# Nanobody variants against a putative rhamnosyl transferase

Target, a putative rhamnosyl transferase from Roseobacteraceae: MLTIYQTRYSFFHPSPGWRSSASKEKDALFDAGRLERRAYFFEKVTLQSLADQTDEDFILNVLASEDMPKPFANRLTEACKDILGDRAHIIFGASEAPPRVHFRSYRWEHHSSEKWCAQVVLDDDDAVSMDFNEKLKAEAKSVESLRSRGEKFGCISFANGLTALFRDETLELHRLNKPAINLGLAIVAPSKSRYNLFNISHNNVPRDRPTRVIYSQTPYYIRSLHDDNDSRGRYQEDAVSPDSMMKYFPFLKHIVTEWKVLEVPKNK

Starting nanobody, numbered sequentially along the chain: QLQLVESGGGLVQAGGSMRLSCAASRNVFIKYVGWHRQAPGKQRELVAKIIAGRTAYADSVKGRFTISRDNTKNTVYLQMNSLKVEDTAVYYCAASDASSLDPYWGQGTQVTVSS

The predicted pose of the binder on its target:
Amino acid sequence: MLTIYQTRYSFFHPSPGWRSSASKEKDALFDAGRLERRAYFFEKVTLQSLADQTDEDFILNVLASEDMPKPFANRLTEACKDILGDRAHIIFGASEAPPRVHFRSYRWEHHSSEKWCAQVVLDDDDAVSMDFNEKLKAEAKSVESLRSRGEKFGCISFANGLTALFRDETLELHRLNKPAINLGLAIVAPSKSRYNLFNISHNNVPRDRPTRVIYSQTPYYIRSLHDDNDSRGRYQEDAVSPDSMMKYFPFLKHIVTEWKVLEVPKNK
Amino acid sequence: QLQLVESGGGLVQAGGSMRLSCAASRNVFIKYVGWHRQAPGKQRELVAKIIAGRTAYADSVKGRFTISRDNTKNTVYLQMNSLKVEDTAVYYCAASDASSLDPYWGQGTQVTVSS
Repeated sequence: MLTIYQTRYSFFHPSPGWRSSASKEKDALFDAGRLERRAYFFEKVTLQSLADQTDEDFILNVLASEDMPKPFANRLTEACKDILGDRAHIIFGASEAPPRVHFRSYRWEHHSSEKWCAQVVLDDDDAVSMDFNEKLKAEAKSVESLRSRGEKFGCISFANGLTALFRDETLELHRLNKPAINLGLAIVAPSKSRYNLFNISHNNVPRDRPTRVIYSQTPYYIRSLHDDNDSRGRYQEDAVSPDSMMKYFPFLKHIVTEWKVLEVPKNK
Repeated sequence: QLQLVESGGGLVQAGGSMRLSCAASRNVFIKYVGWHRQAPGKQRELVAKIIAGRTAYADSVKGRFTISRDNTKNTVYLQMNSLKVEDTAVYYCAASDASSLDPYWGQGTQVTVSS
């Protein structure tokens, strides 16, 4: 079972027919401050979580714009090589094609030697637990054996995770339980399948396909929030200590050297 | 192996200004930088940082100190205005690049504010 993590990284694909708005959208996407923020979280959170996997046998495909500003394209290339080596592949894609085309074409060309794969969505600022890949492969084997007639894929979702709120100089962690969250959502299908999560353009995956939702006592992902004000509600009720989560997310021991931790009582 | 060298420290009168510099040994993007200080008999404390493209300051220095970065020179600065005797400390630069798990530290530069 091959596992393929798929990450969009500041990839620009314009809306059809709106050339003036497309130019402004591209300038905003490539703002240097924005790109520096994305690079920090991708390197310190996303790439590090993949580097910490107990099962190291996976591929990461990163889709970036072919016209990304060169200092940031070079930074992306260096970070992927230094952290993941040959497991990371960067697609510098033309803006004319959507993400679904870029990821599918690359997988068909480079990652179709195995019969079956699990395709995983992972945003460029999110993380997976150190046992995520191992658990995913075990669950994917069960989904493969339960294949539905006709459409030959199943989905796996991990309901339990964390939200990491990065605000100014501080870090807070909170429990999150969200069945069918798009973070770490996986399609189990033949390696030559036309389907990927970017090809399935609706949020109806659990409704339309065999879906295994994994409910656990342990967290399998971290959803990072680092925008100024958009997710302030409810965090205090479900707060957890980063120290208590380092056994699931070893990279957190490095994050806390750079962020001030807002602590919770020791027994939580 | 990122190496950091602080400079610009010395003696200054209270109410004066001073600018510290921290030079990196190689030409890389520095993704995190922090200035820390340690007064005699006290624990090292954060003064200012740039993290994820944003600045943050200790309450004791807000409005008086400014952290900045010049990636073309691989140099980080701390502009210190309206200095107080309480600002007397050894100032340390900390920084990380794309490949580092934790920040690297400089050897420090002494700042002495006289009344």

Every structure and binding outcome here was computed, not measured.

## Mutant 1: I30R, K31W, P103Y

The I30R, K31W, P103Y mutant was predicted to bind less tightly than the starting design and was dropped. Originally, binder I30 grazed target E36, K31 formed a salt bridge with target E43 and lay against R75, and binder P103 rested on target E258. The mutant had no reliable pose, so contacts could not explain the loss.

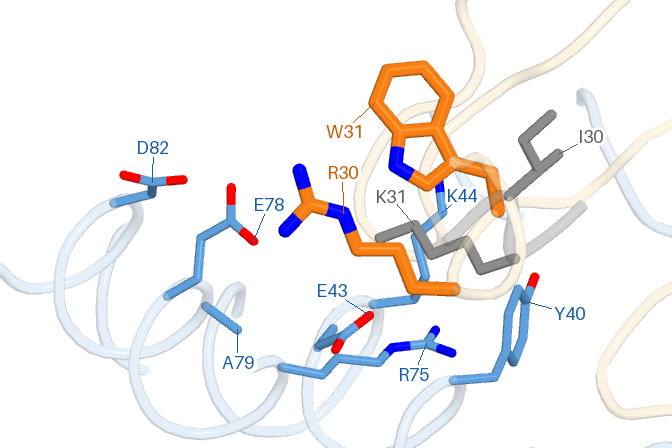
I30R and K31W laid onto the earlier pose, with old side chains gray, new ones orange, and target residues, including E43, K44 and R75, blue. Here and below, any dashes link polar atoms that lie close in one sampled model; some don't hold up in repeat predictions, and the text doesn't count them.

## Mutant 2: Y32L, R54K, P103L

Adding Y32L, R54K and P103L was expected to weaken binding, so the starting design stayed. Binder Y32 and P103 had both touched target E258, while binder R54 paired with target D228 beside the like-charged R37. Lysine kept the charge with a shorter reach, but the new contacts were uncertain and no single swap could be blamed.

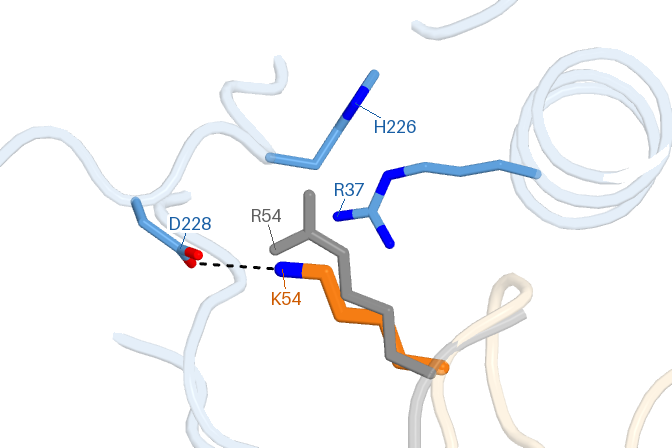
R54K near target R37, H226 and D228.

## Mutant 3: R54V, S99R, P103A

Carrying R54V, S99R and P103A, the nanobody was predicted to be a weaker binder than the start and was set aside. Valine could not keep the salt bridge from binder R54 to target D228. Binder S99 had met target D82, and P103 target E258. An arginine might pair with D82, but no dependable pose supported that idea.

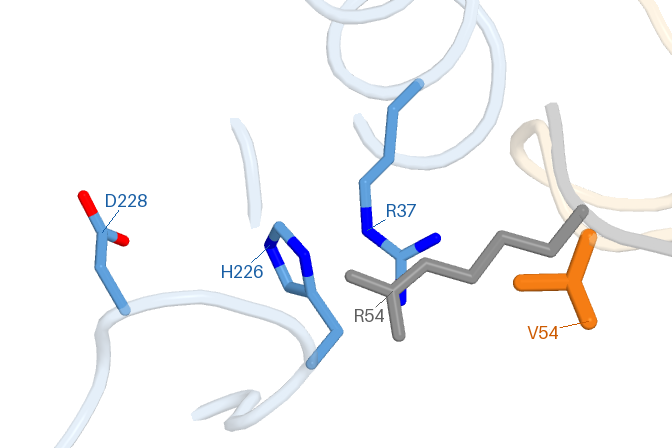
R54V near target R37, H226 and D228.

## Mutant 4: I30L, I51V, A56F

For I30L, I51V and A56F, the computed verdict was a gain, and all three swaps were carried forward. In the binder's CDR2, F56 covered target loop residues D168 and E169, where alanine had reached only E169. Binder V51 kept target Y40 and W259 but lost E258, and binder L30 made no steady contact.

Elsewhere, binder K49 lost contact with target E169, and binder R54 drew away from the positive target R37. Broader loop coverage or less repulsion may have helped, though the swaps were not separated.

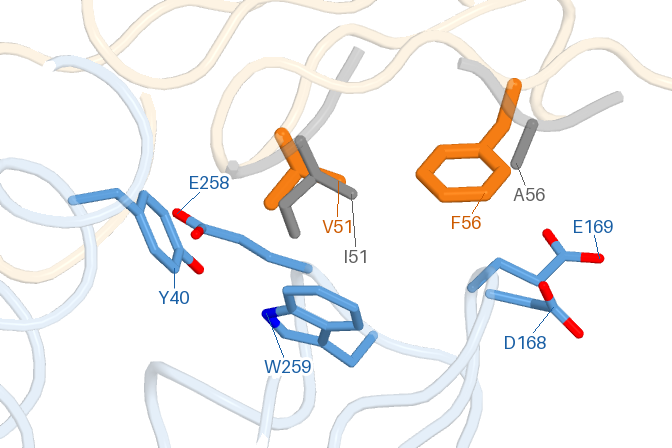
I51V and A56F among target Y40, D168, E169, E258 and W259.

## Mutant 5: K31A

With K31A installed, the nanobody was predicted to be a far better binder and became the best design so far. In mutant 4, this CDR1 lysine had pressed against target K44, positive against positive. Alanine only brushed target Y40, E43, K44 and R75. Meanwhile, binder S96 gained hydrogen bonds to target K44 and E258, and the backbone of binder D97 also bonded to K44. Removing the lysine probably relieved repulsion and let CDR3 engage K44.

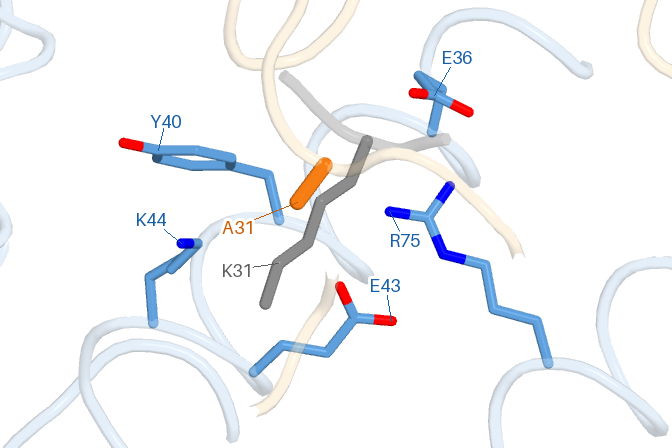
K31A beside target Y40, E43, K44 and R75.

## Mutant 6: F56R

The F56R complex was predicted to be much less tight than that of mutant 5, so F56 stayed. Arginine still lay against target D168 and E169 and added a salt bridge to D168, so the contacts did not explain the loss. One possibility was that the ion pair repaid too little of the cost of desolvating and ordering a flexible side chain.

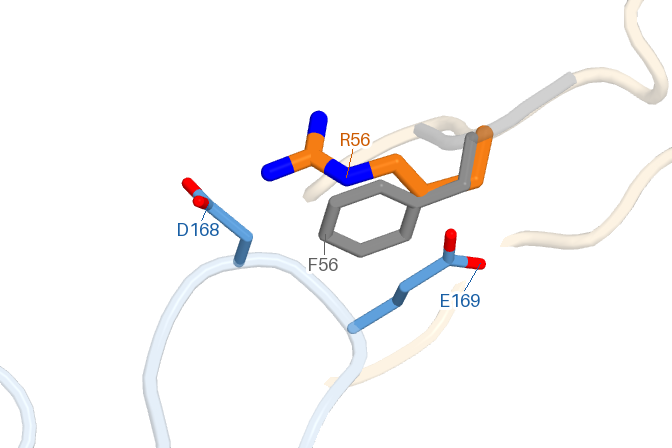
F56R beside target D168 and E169.

## Mutant 7: A52V, S99M, L101G

Adding A52V, S99M and L101G was expected to make binding far weaker, and none was kept. Binder A52 had nestled among target Y40, F41 and W259, while S99 skimmed target Q48, D82 and I83. Binder L101 had leaned on target H254 and hydrogen-bonded to it through the backbone. Valine may have crowded the aromatic site, and glycine removed a contacting side chain, but the mutant could not be placed reliably.

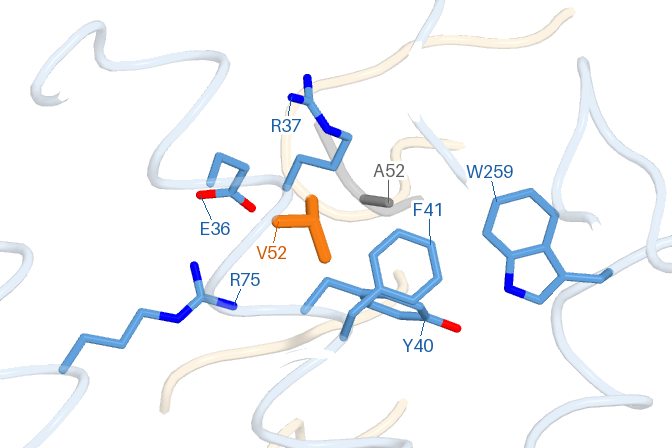
A52V laid onto the earlier pose, near target Y40, F41 and W259.

## Mutant 8: Y32N, S100F, L101I

Carrying Y32N, S100F and L101I, the nanobody was modelled as a much weaker binder than the best design so far and was discarded. The swaps removed the ring of binder Y32, which had met target E258, added bulk where S100 grazed target K44, and reshaped the side chain facing target H254. Without a trustworthy pose, the cause remained open.

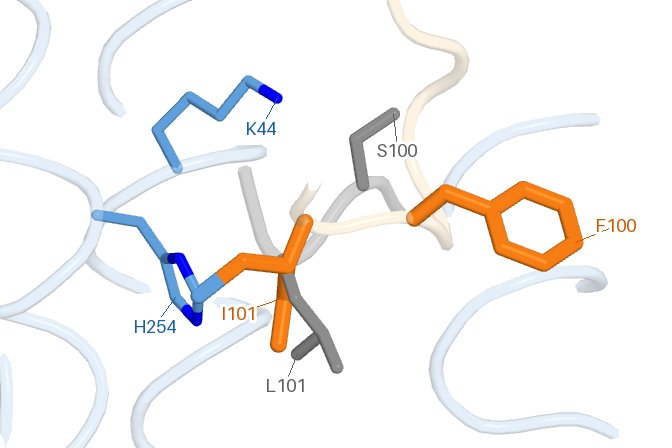
L101I and S100F near target K44 and H254.

## Mutant 9: K49N

For K49N, the computed verdict was a large loss, so lysine stayed. Binder K49 in CDR2 had donated a hydrogen bond to the backbone of target E258. The shorter, neutral asparagine probably could not span that gap or complement the acidic surroundings, although no clear pose emerged to confirm this.

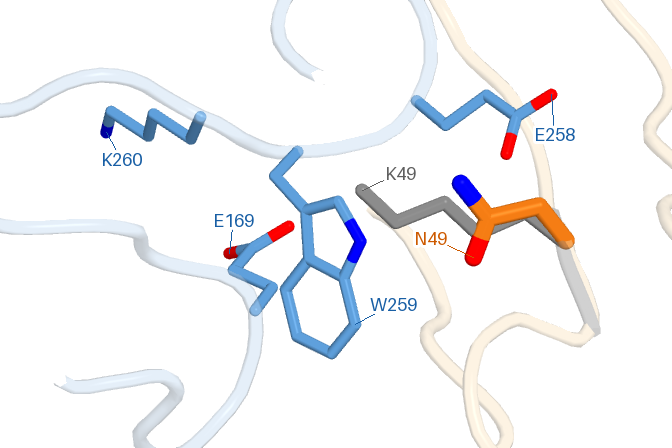
K49N laid onto the earlier pose, near target E169, E258, W259 and K260.

## Mutant 10: V51L, F56Y, D102E

With V51L, F56Y and D102E installed, the nanobody was predicted to be an inferior binder, and mutant 5 remained ahead. Binder L51 added target E258 to its contacts with Y40 and W259, and binder Y56 added a hydrogen bond to the backbone of target D168. Binder K49 and A52 gained contacts with target E169 and R37, respectively. However, binder E102 lost the hydrogen bond that aspartate had made to target H254. The added contacts did not bring a better prediction, and no swap could be singled out.

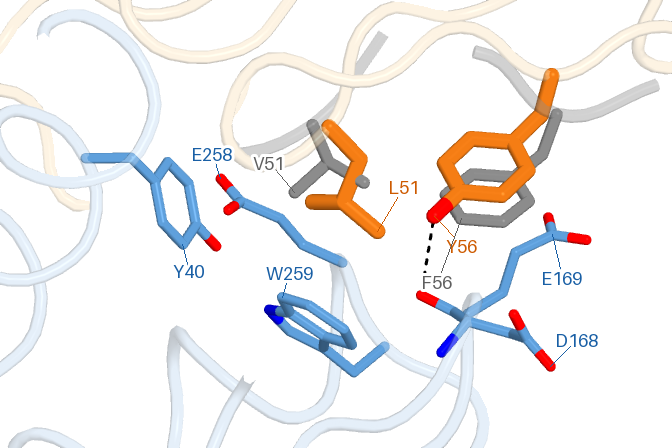
V51L and F56Y among target Y40, D168, E169, E258 and W259.

## Mutant 11: F29G

The F29G mutant was predicted to hold the target far less tightly than the best design so far and was rejected. Binder F29 in CDR1 had rested against target R75, which glycine hardly reached. Binder S96 also lost its hydrogen bond to target E258, and framework R69 came near the like-charged target R75. A new salt bridge from binder R26 to target D82 apparently could not make up for the missing ring.

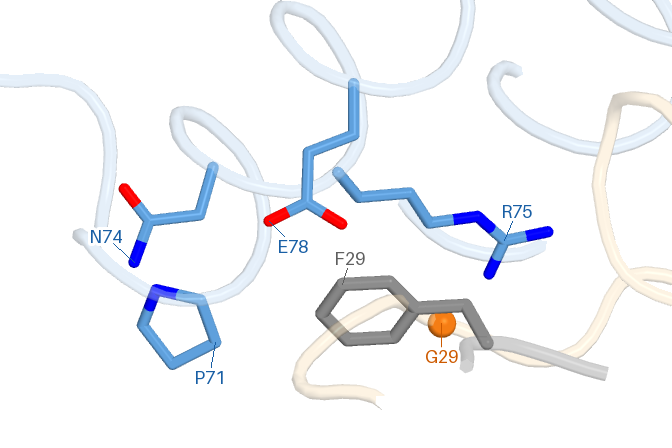
F29G near target P71, N74, R75 and E78.

## Mutant 12: V51T

Adding V51T was expected to weaken binding greatly, so valine stayed. Binder V51 had touched target Y40 and W259, whereas threonine kept only W259, although binder K49 regained contact with target E169. Threonine resembles valine in shape but trades a methyl for a hydroxyl, which suggested that this aromatic patch preferred a nonpolar partner.

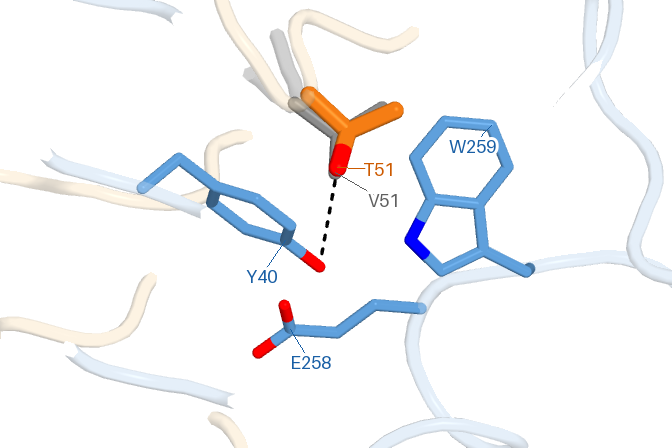
V51T beside target Y40, E258 and W259.

## Mutant 13: F56H

Carrying F56H, the nanobody was predicted to be a weaker binder, and the swap was dropped. Histidine touched and hydrogen-bonded to target E169 but no longer covered D168, while binder A52 and R54 picked up contacts with target R37. The smaller, more polar ring probably fitted the target loop less well than phenylalanine.

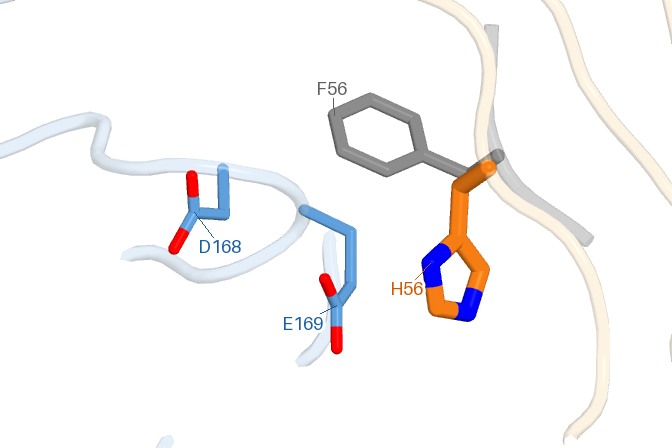
F56H beside target D168 and E169.

## Mutant 14: F56M

For F56M, the computed verdict was a large loss, and F56 again stayed. Methionine contacted target E169 and W259 in place of D168 and E169. Binder S99 gained contact with target D82, but hydrogen bonds from binder S96 to target E258 and from the binder D97 backbone to target K44 disappeared. Since methionine and arginine both cost more than histidine, a flat ring seemed to matter here.

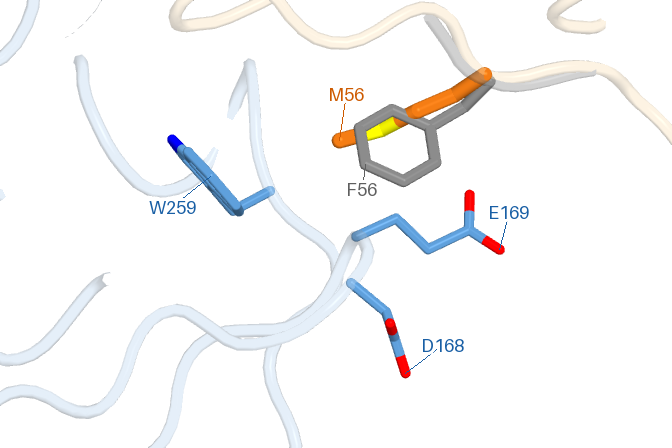
F56M near target D168, E169 and W259.

## Mutant 15: D102G

With D102G installed, the nanobody was predicted to be a better binder and replaced mutant 5 as the best design so far. Binder D102 had hydrogen-bonded to target H254; glycine did so through its backbone, and neighbouring P103 settled against target T257. Glycine's flexibility, or the loss of a negative charge near target E258, may have let CDR3 fit this helix better.

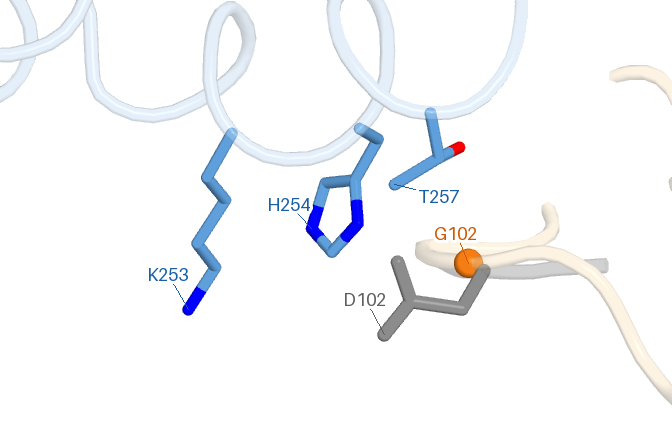
D102G near target K253, H254 and T257.

## Mutant 16: F29R, A52S, P103A

The F29R, A52S, P103A complex was predicted to be far less tight than that of mutant 15, and the swaps were discarded. Binder F29 had met target R75, A52 the target aromatics Y40, F41 and W259, and P103 target T257. Charge repulsion, a hydroxyl among aromatic rings and a looser CDR3 were all plausible causes, but the pose was too uncertain to distinguish them.

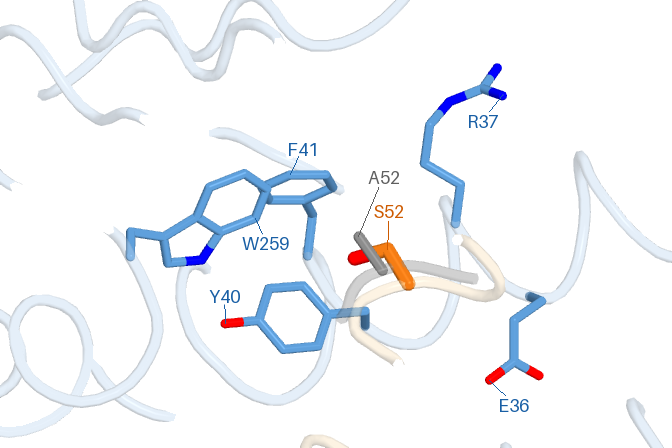
A52S laid onto the earlier pose, near target Y40, F41 and W259.

## Mutant 17: S96R, S99G, L101Q

Adding S96R, S99G and L101Q was expected to make binding much weaker, so none was kept. Binder S96 had hydrogen-bonded to target K44 and E258. Arginine formed a salt bridge with E258 and hydrogen bonds to target T257 and the H254 backbone, but gave up K44. Binder position 99 stayed peripheral, Q101 lost leucine's hold on target H254, and P103 left target T257. These losses may have outweighed the new bonds.

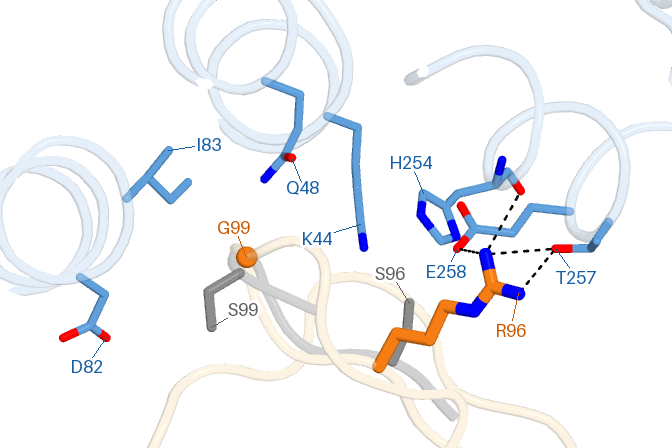
S96R and S99G among target K44, Q48, H254, T257 and E258.

## The final design

Mutant 15 was the best overall, with far better predicted binding than the start and a confidently modelled interface. It carried I30L, K31A, I51V, A56F and D102G.

Final sequence: QLQLVESGGGLVQAGGSMRLSCAASRNVFLAYVGWHRQAPGKQRELVAKIVAGRTFYADSVKGRFTISRDNTKNTVYLQMNSLKVEDTAVYYCAASDASSLGPYWGQGTQVTVSS

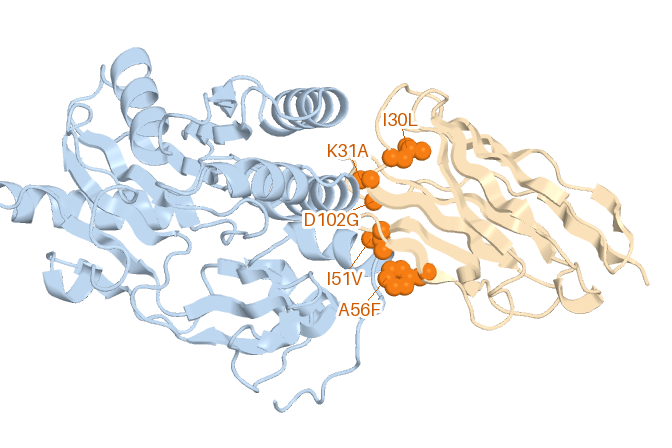
The final complex, with the target pale blue, the binder pale orange, and side chains that differ from the start as orange spheres.

## What this target wants from a binder

In CDR2, the predictions favored compact nonpolar residues, V51 and A52, against the target patch of Y40, F41 and W259, and phenylalanine at 56 over target D168 and E169. They also favored the long, positive binder K49, which ended up bonded to target E169 and the E258 backbone.

In CDR1, they favored the F29 ring against target R75 and a small neutral residue at 31 near target K44. In CDR3, the preferred arrangement had binder S96 linking target K44 and E258, and binder L101, G102 and P103 lying along target H254 and T257. Binder Y32 against target E258, and salt bridges from binder R54 and R69 to target D228 and E36, were also present, though never tested in isolation.

The predictions argued against a positive charge at binder position 31, a polar side chain at 51, flexible chains at 56, and shortening F29 or K49. An extra salt bridge or hydrogen bond was not by itself a sign of better predicted binding.